The target was an N-acetyltransferase from Bacilli, or possibly one domain of it, with the sequence: MEFKFVELGGDAFAFRYDENGKMLAEITWTILGDVMVMDHTYVSPDLRGQGVAKKILDRAADYAREQDLKMEPVCSYVVTAFERYKEYEDVKV

The starting nanobody, numbered sequentially along its chain, had the sequence: QVQLVESGGGLVQAGGSLRLSCAASGSIPFDGSVGWYRQAPGKQRELVAAILVNGITLYADSVKGRFTLSRDNAKNTVYLQMNSLKPEDTAVYYCNVQSRGPYWGQGTQVTVSS

A model of the two together, with the target as the first chain:
């Protein structure tokens, strides 16, 4: 599963997964200095049970590492994931 | 219809101080991270200071030790205390809230004369 980087405009960005022109998953953020403010996570019901929310968050975390950014958990999925998993401690603001 | 309101800008001599305020007008949820940006004529807008939801503050290197950001939760207001002002701090200062979308103020002019 490959997530595409998308520029949404106005300092807003996403990773998205599309299939046949239909968006099935995305994670979005805005930039505040060197902090990614993680504001939305969406996964289609069609992808439930496949761990897609964690996979797309992992992609955003890898992007943060690549770009030397930190992540502020704002949307409920990212808040919960950062509490549950220790592997995000290096990017957690 | 709903806006952030910056205040406290003005003209000041080098070495002086100003305090900027940013408050929500209307029903903007003022529960997100807040940034102060500045833009001088002909330059790109740059982040000056930010306060995150968890209370962490961030500062541009050019203002560390001179500027202090604070939040007053009772008043739903964020302040930027600017000390030891320099002519290069001259700019329009904007506040920005990252809550259910970015909200921007209209800006307040800060002019530091040498």
């Amino acid at each position: 599963m490959e997530f595409k980087f998308v520029e949404l405009g106005g300092d807003a960005f996403a990773f998205r997964y599309d299939e046949n022109g239909k968006m099935l998953a995305e994670i979005t953020w805005t930039i505040l200095g060197d902090v990614m403010v993680m504001d939305h996570t969406y996964v289609s019901p069609d992808l439930r049970g496949q761990g897609v929310a964690k996979k797309i968050l992992d992609r955003a975390a890898d992007y943060a590492r690549e770009q030397d950014l930190k992540m502020e958990p704002v949307c409920s999925y990212v808040v919960t994931a950062f509490e549950r998993y220790k592997e995000y401690e290096d990017v957690k603001v | 219809q709903v806006q952030l309101v910056e205040s406290g800008g003005g003209l000041v001599q080098a070495g002086g101080s100003l305090r900027l305020s940013c408050a929500a007008s209307g029903s903007i949820p003022f529960d997100g991270s807040v940034g102060w940006y500045r833009q001088a004529p002909g330059k790109q807008r740059e982040l000056v200071a930010a306060i995150l939801v968890n209370g962490i503050t961030l500062y541009a290197d050019s203002v560390k030790g001179r500027f202090t950001l604070s939040r007053d939760n009772a008043k739903n207001t964020v302040y930027l205390q600017m000390n030891s002002l320099k002519p290069e701090d001259t700019a329009v200062y904007y506040c920005n809230v990252q809550s259910r979308g970015p909200y921007w103020g209209q800006g307040t002019q800060v002019t530091v004369s040498s």

All structures and binding effects described here were predicted by computation, and none was measured.

The first variant carried P102Q, in CDR3 of the nanobody. The starting design had no reliable placement on the target, so the proline had no assignable partners. Compared with this initial baseline, the variant was probably the weaker binder. It could not be placed reliably either, leaving no contacts to explain the difference, and the proline was kept.

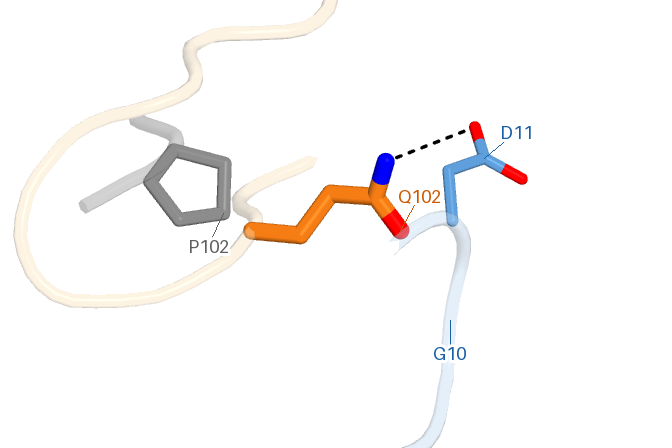
P102Q near target G10 and D11, with the old side chain in gray, the new one in orange and target residues in blue. Each close-up shows one of several predicted models, with close polar atoms joined by dashes; the text follows the consensus of the predictions, so the two can differ.

V53L lengthened a hydrophobic side chain in CDR2, where the valine likewise had no known partners. The substitution likely favored complex formation. A defined pose emerged, in which the backbone of L53 formed a hydrogen bond with target E72 and its side chain rested against target V74. The longer reach of leucine may have helped seat the loop on this nonpolar neighbor. The variant became the baseline.

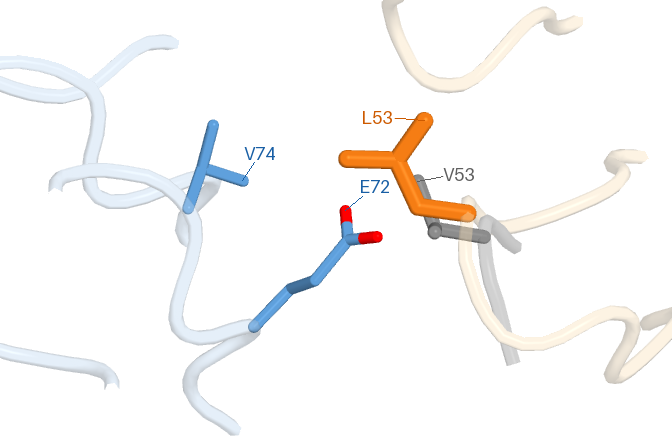
V53L with target E72 and V74.

L58N replaced a CDR2 leucine that only grazed target V35. Introduced into the baseline, it did not appreciably alter predicted binding. The asparagine brushed target D34 and V35, while the nanobody's L52 gained contact with target V35 and its L53 with target E72. These adjustments apparently added little, and the substitution was not adopted.

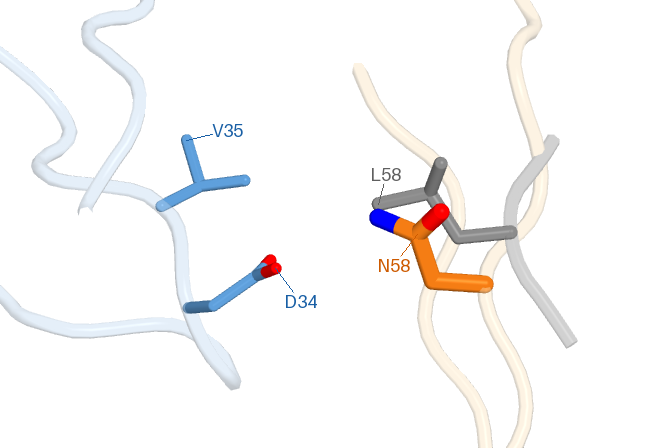
L58N beside target D34 and V35.

L52F put an aromatic ring in place of a CDR2 leucine that lay against target E72 and V93. In terms of predicted binding, the variant was greatly improved. F52 kept those partners and extended to target L32 and V35. Alongside it, L53 settled against target E72, and N54 formed a hydrogen bond to the backbone of target V93. The broad ring probably covered this largely hydrophobic patch more completely than leucine had, steadying the adjacent loop residues. The baseline now carried L52F/V53L.

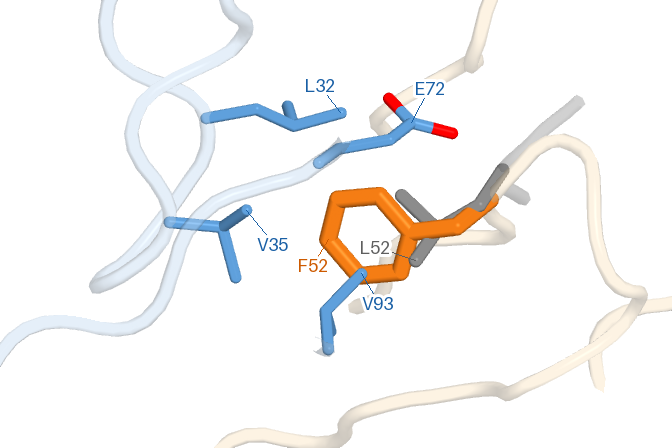
L52F among target L32, V35, E72 and V93.

S33L exchanged a CDR1 serine, hydrogen-bonded to target E72, for a larger nonpolar residue. Relative to the baseline, this variant was probably a much weaker binder. The model no longer settled on a dependable pose. Leucine cannot supply the hydroxyl's bond to the carboxylate, and its bulk may also have crowded the site. The serine was retained.

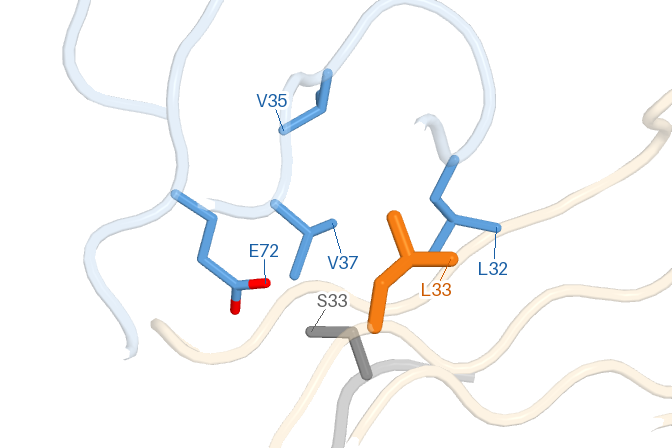
S33L, laid onto the baseline pose, with target L32, V35, V37 and E72.

A50M enlarged a CDR2 alanine whose methyl group sat against target L32. The substitution likely disfavored complex formation by a wide margin. The nanobody adopted a different pose, with M50 touching target V37 instead. Although methionine suits a hydrophobic surface chemically, the original arrangement seemed to have room only for a short side chain, and the alanine stayed.

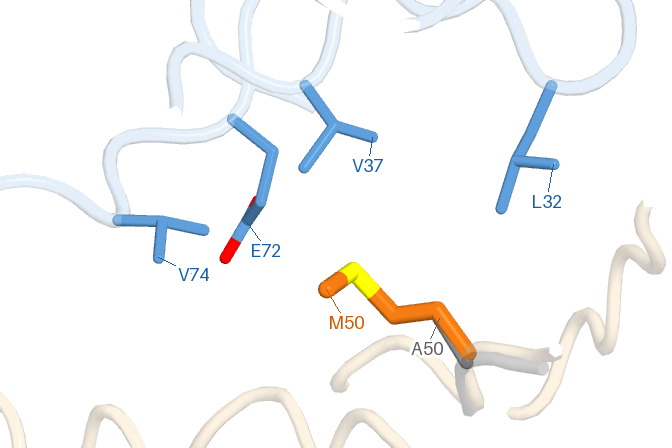
A50M with target L32, V37, E72 and V74, the old binder laid onto the new pose.

S33P returned to the CDR1 serine that bonded to target E72. Placed in the baseline, proline was predicted to impair binding severely, and no trustworthy pose was obtained. Proline is compact, so bulk alone was an unlikely explanation. Like leucine it lacks a hydroxyl, and its ring may additionally have distorted the loop. The baseline was unchanged.

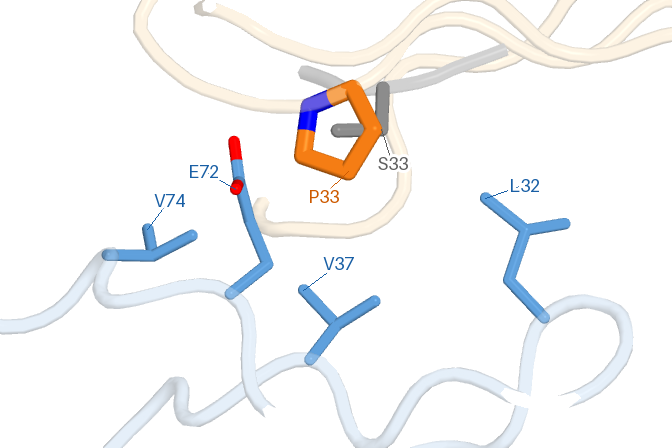
S33P near target L32, V37, E72 and V74.

L53K introduced a positive charge where the CDR2 leucine lay against target E72 and bonded to it through the backbone. Predicted binding was greatly impaired. K53 preserved the backbone hydrogen bond but lost the close side-chain contact, and no salt bridge with the glutamate appeared. Together with the earlier result for valine, this suggested that the position needed a nonpolar side chain of sufficient reach, for which a nearby opposite charge was no substitute. L53 was kept.

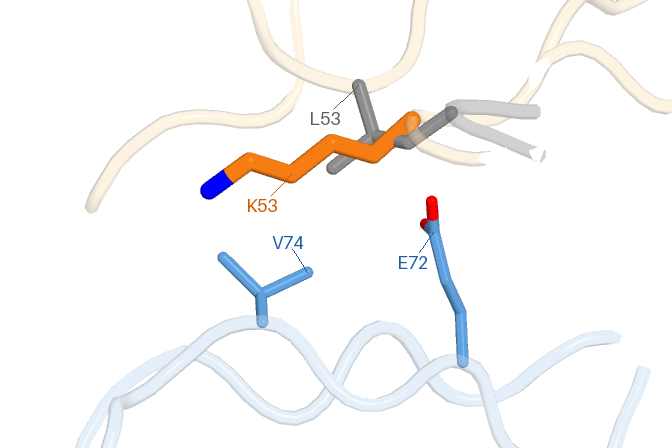
L53K with target E72 and V74.

S33K placed a lysine at the CDR1 position whose serine hydrogen-bonded to target E72. Against the baseline, the variant was probably a far weaker binder, and its position on the target could not be established. Lysine can in principle pair with glutamate, but it was presumably too long to do so from here. The results with leucine, proline and lysine were all consistent with a need for a short hydrogen-bond donor, and serine remained.

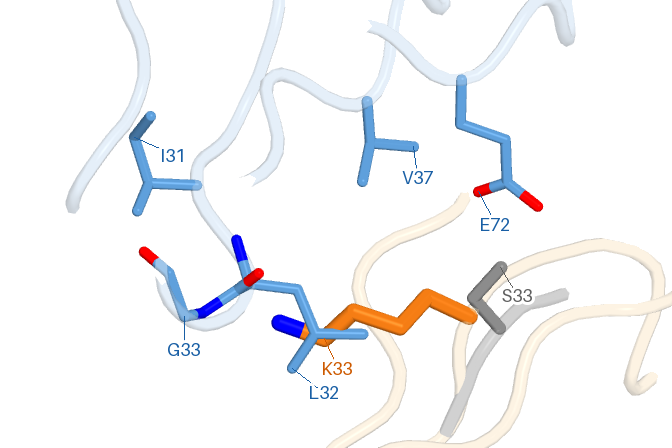
S33K, laid onto the baseline pose, with target I31, L32, G33, V37 and E72.

Q98W replaced a CDR3 glutamine that formed a hydrogen bond with target T30 and lay across target L32 and V37. This substitution likely disfavored complex formation strongly. The pose shifted, leaving W98 against target V37, E72 and V74, without the bond to T30. The nanobody's Y37 and A50 lost contact with target L32, and its L47 left target G33 for target L32 and V37, while L58 also reached target L32. The large indole appeared to have displaced a well-fitted arrangement, and the new hydrophobic contacts did not compensate. The glutamine was retained.

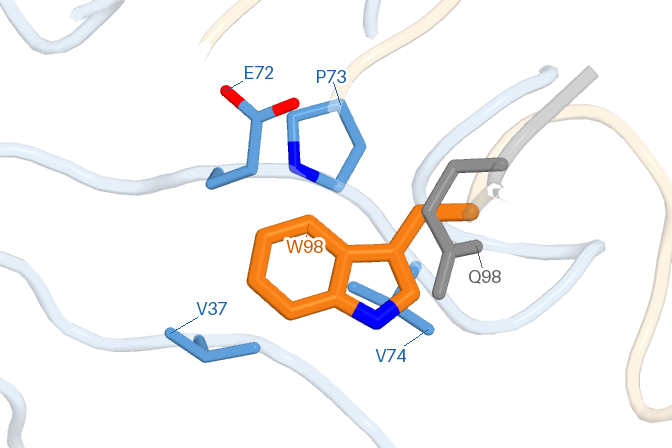
Q98W with target V37, E72, P73 and V74, the old binder laid onto the new pose.

G35V added a branched side chain to a CDR1 glycine that made only glancing contact with target L32. In the baseline background, the change was predicted to weaken binding sharply. No credible pose remained. The glycine's sparse contact may have concealed its real role, that of leaving space for the target to approach closely. The variant was set aside.

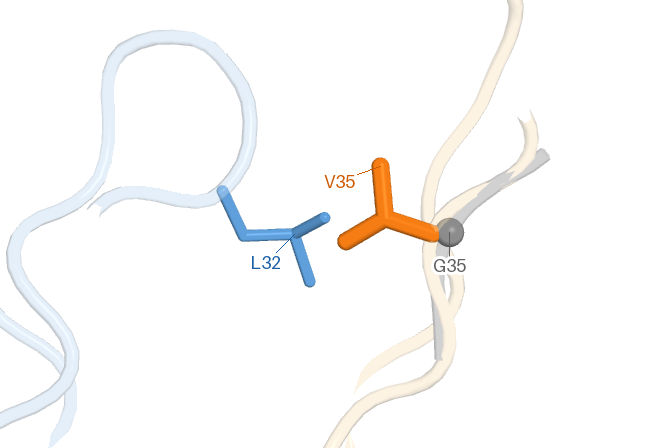
G35V, laid onto the baseline pose, beside target L32.

S99P altered a CDR3 serine that had no persistent contact with the target. Predicted binding was essentially unchanged. P99 came to rest against target D39, while the neighboring Q98 lost its contact with target V37. The gain and the loss may have offset each other, and the substitution was not carried forward.

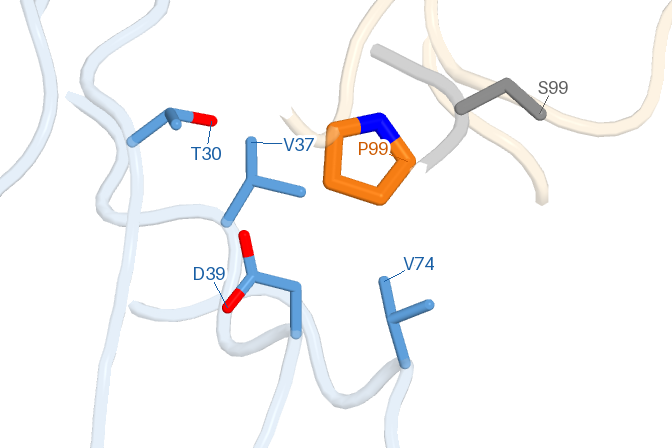
S99P with target T30, V37, D39 and V74.

G35K put a long, charged side chain on the CDR1 glycine that skimmed target L32. The variant was probably a much weaker binder than the baseline. K35 formed a hydrogen bond with target T30, but in a different pose. Since a nonpolar and a charged replacement had both disrupted the original placement, lack of space was the simplest explanation. The glycine stayed.

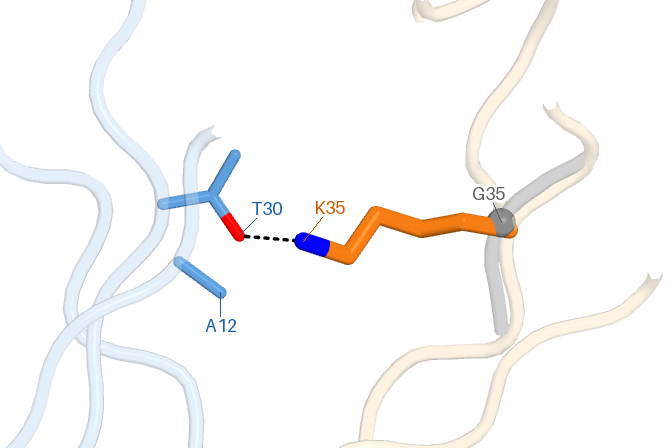
G35K with target A12 and T30, the old binder laid onto the new pose.

F52Y added a hydroxyl to the CDR2 ring that contacted target L32, V35, E72 and V93. The substitution likely left complex formation about as favorable as before. Y52 kept all of these partners and formed a hydrogen bond to the backbone of target L32. The ring appeared to provide the benefit, with the new bond perhaps only repaying the cost of removing the hydroxyl from water. Phenylalanine remained in the baseline.

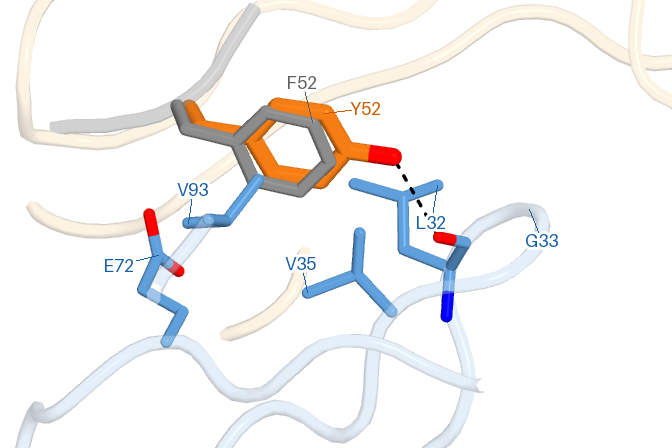
F52Y among target L32, G33, V35, E72 and V93.

L58N was then tested in the L52F/V53L background, where the CDR2 leucine lightly touched target D34 and V35. Introduced into this baseline, it was predicted to strengthen binding. The asparagine touched the same residues just as lightly, so the contacts explained neither the gain nor its absence before F52 was present. A polar amide may simply have suited the edge of the interface, beside an aspartate, better than leucine. The substitution was carried forward.

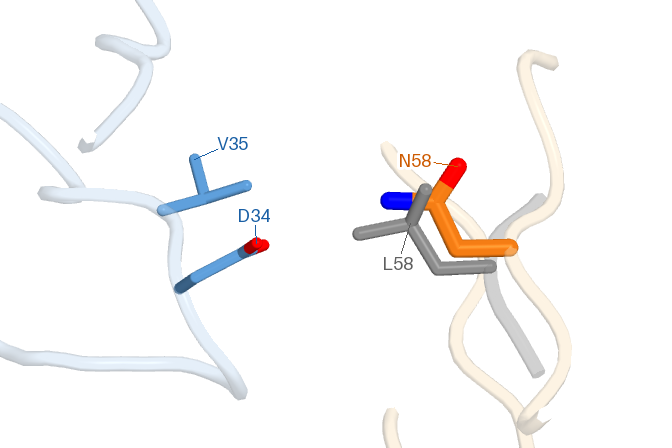
L58N, in the L52F/V53L background, beside target D34 and V35.

I56Y placed an aromatic residue at a CDR2 position where isoleucine had no lasting target contact. Predicted binding was greatly impaired. Y56 lay against target V93 and N58 gained a hydrogen bond to target D34, but F52 lost its own contact with V93. The tyrosine seemed to compete with F52 for the same surface, making a poor exchange, and the isoleucine was kept.

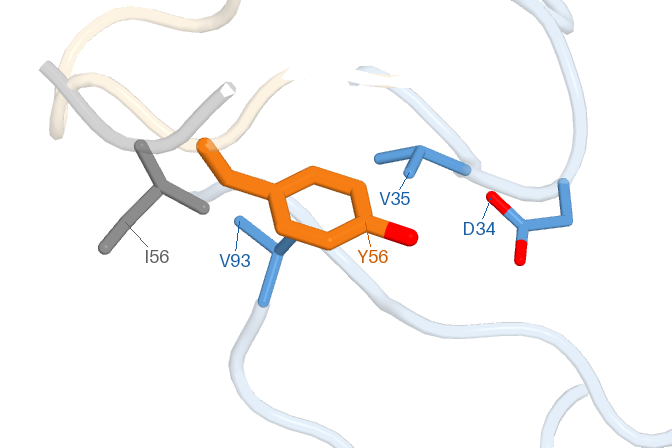
I56Y with target D34, V35 and V93.

The best design overall was L52F/V53L/L58N. It was predicted to bind far better than the starting nanobody, although its modelled interface was only moderately certain. Its sequence was: QVQLVESGGGLVQAGGSLRLSCAASGSIPFDGSVGWYRQAPGKQRELVAAIFLNGITNYADSVKGRFTLSRDNAKNTVYLQMNSLKPEDTAVYYCNVQSRGPYWGQGTQVTVSS

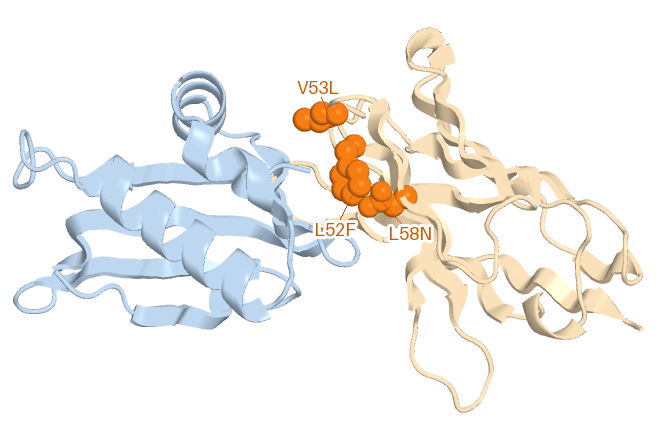
The final complex, with the target in pale blue, the nanobody in pale orange and the side chains that differ from the start as orange spheres.

Taken together, the predictions favored a binder that covered the hydrophobic surface around target L32, V35, V37 and V93 while supplying hydrogen bonds to target E72 and T30. CDR2 carried much of this interface, with an aromatic ring at position 52, whether phenylalanine or tyrosine, a leucine at 53 against target E72, and N54 bonded to the backbone of target V93. A short donor, serine, was preferred at nanobody position 33 to engage target E72. In CDR3, Q98 combined hydrogen bonds to target T30 and the backbone of target I31 with contact across target L32 and V37, and P102 rested on target T30. The framework residues Y37 and L47, which were not varied, met the target around L32 and G33. At the periphery, asparagine was favored at nanobody position 58 once F52 was present.

The predictions argued against enlarging the nanobody's G35, A50 or Q98, which all lay close to target L32, against lysine at positions 33 or 53 despite the neighboring glutamate, and against a ring at position 56 that competed with F52. Added bulk was favored where it extended the existing fit, and disfavored where its new contacts displaced those already made.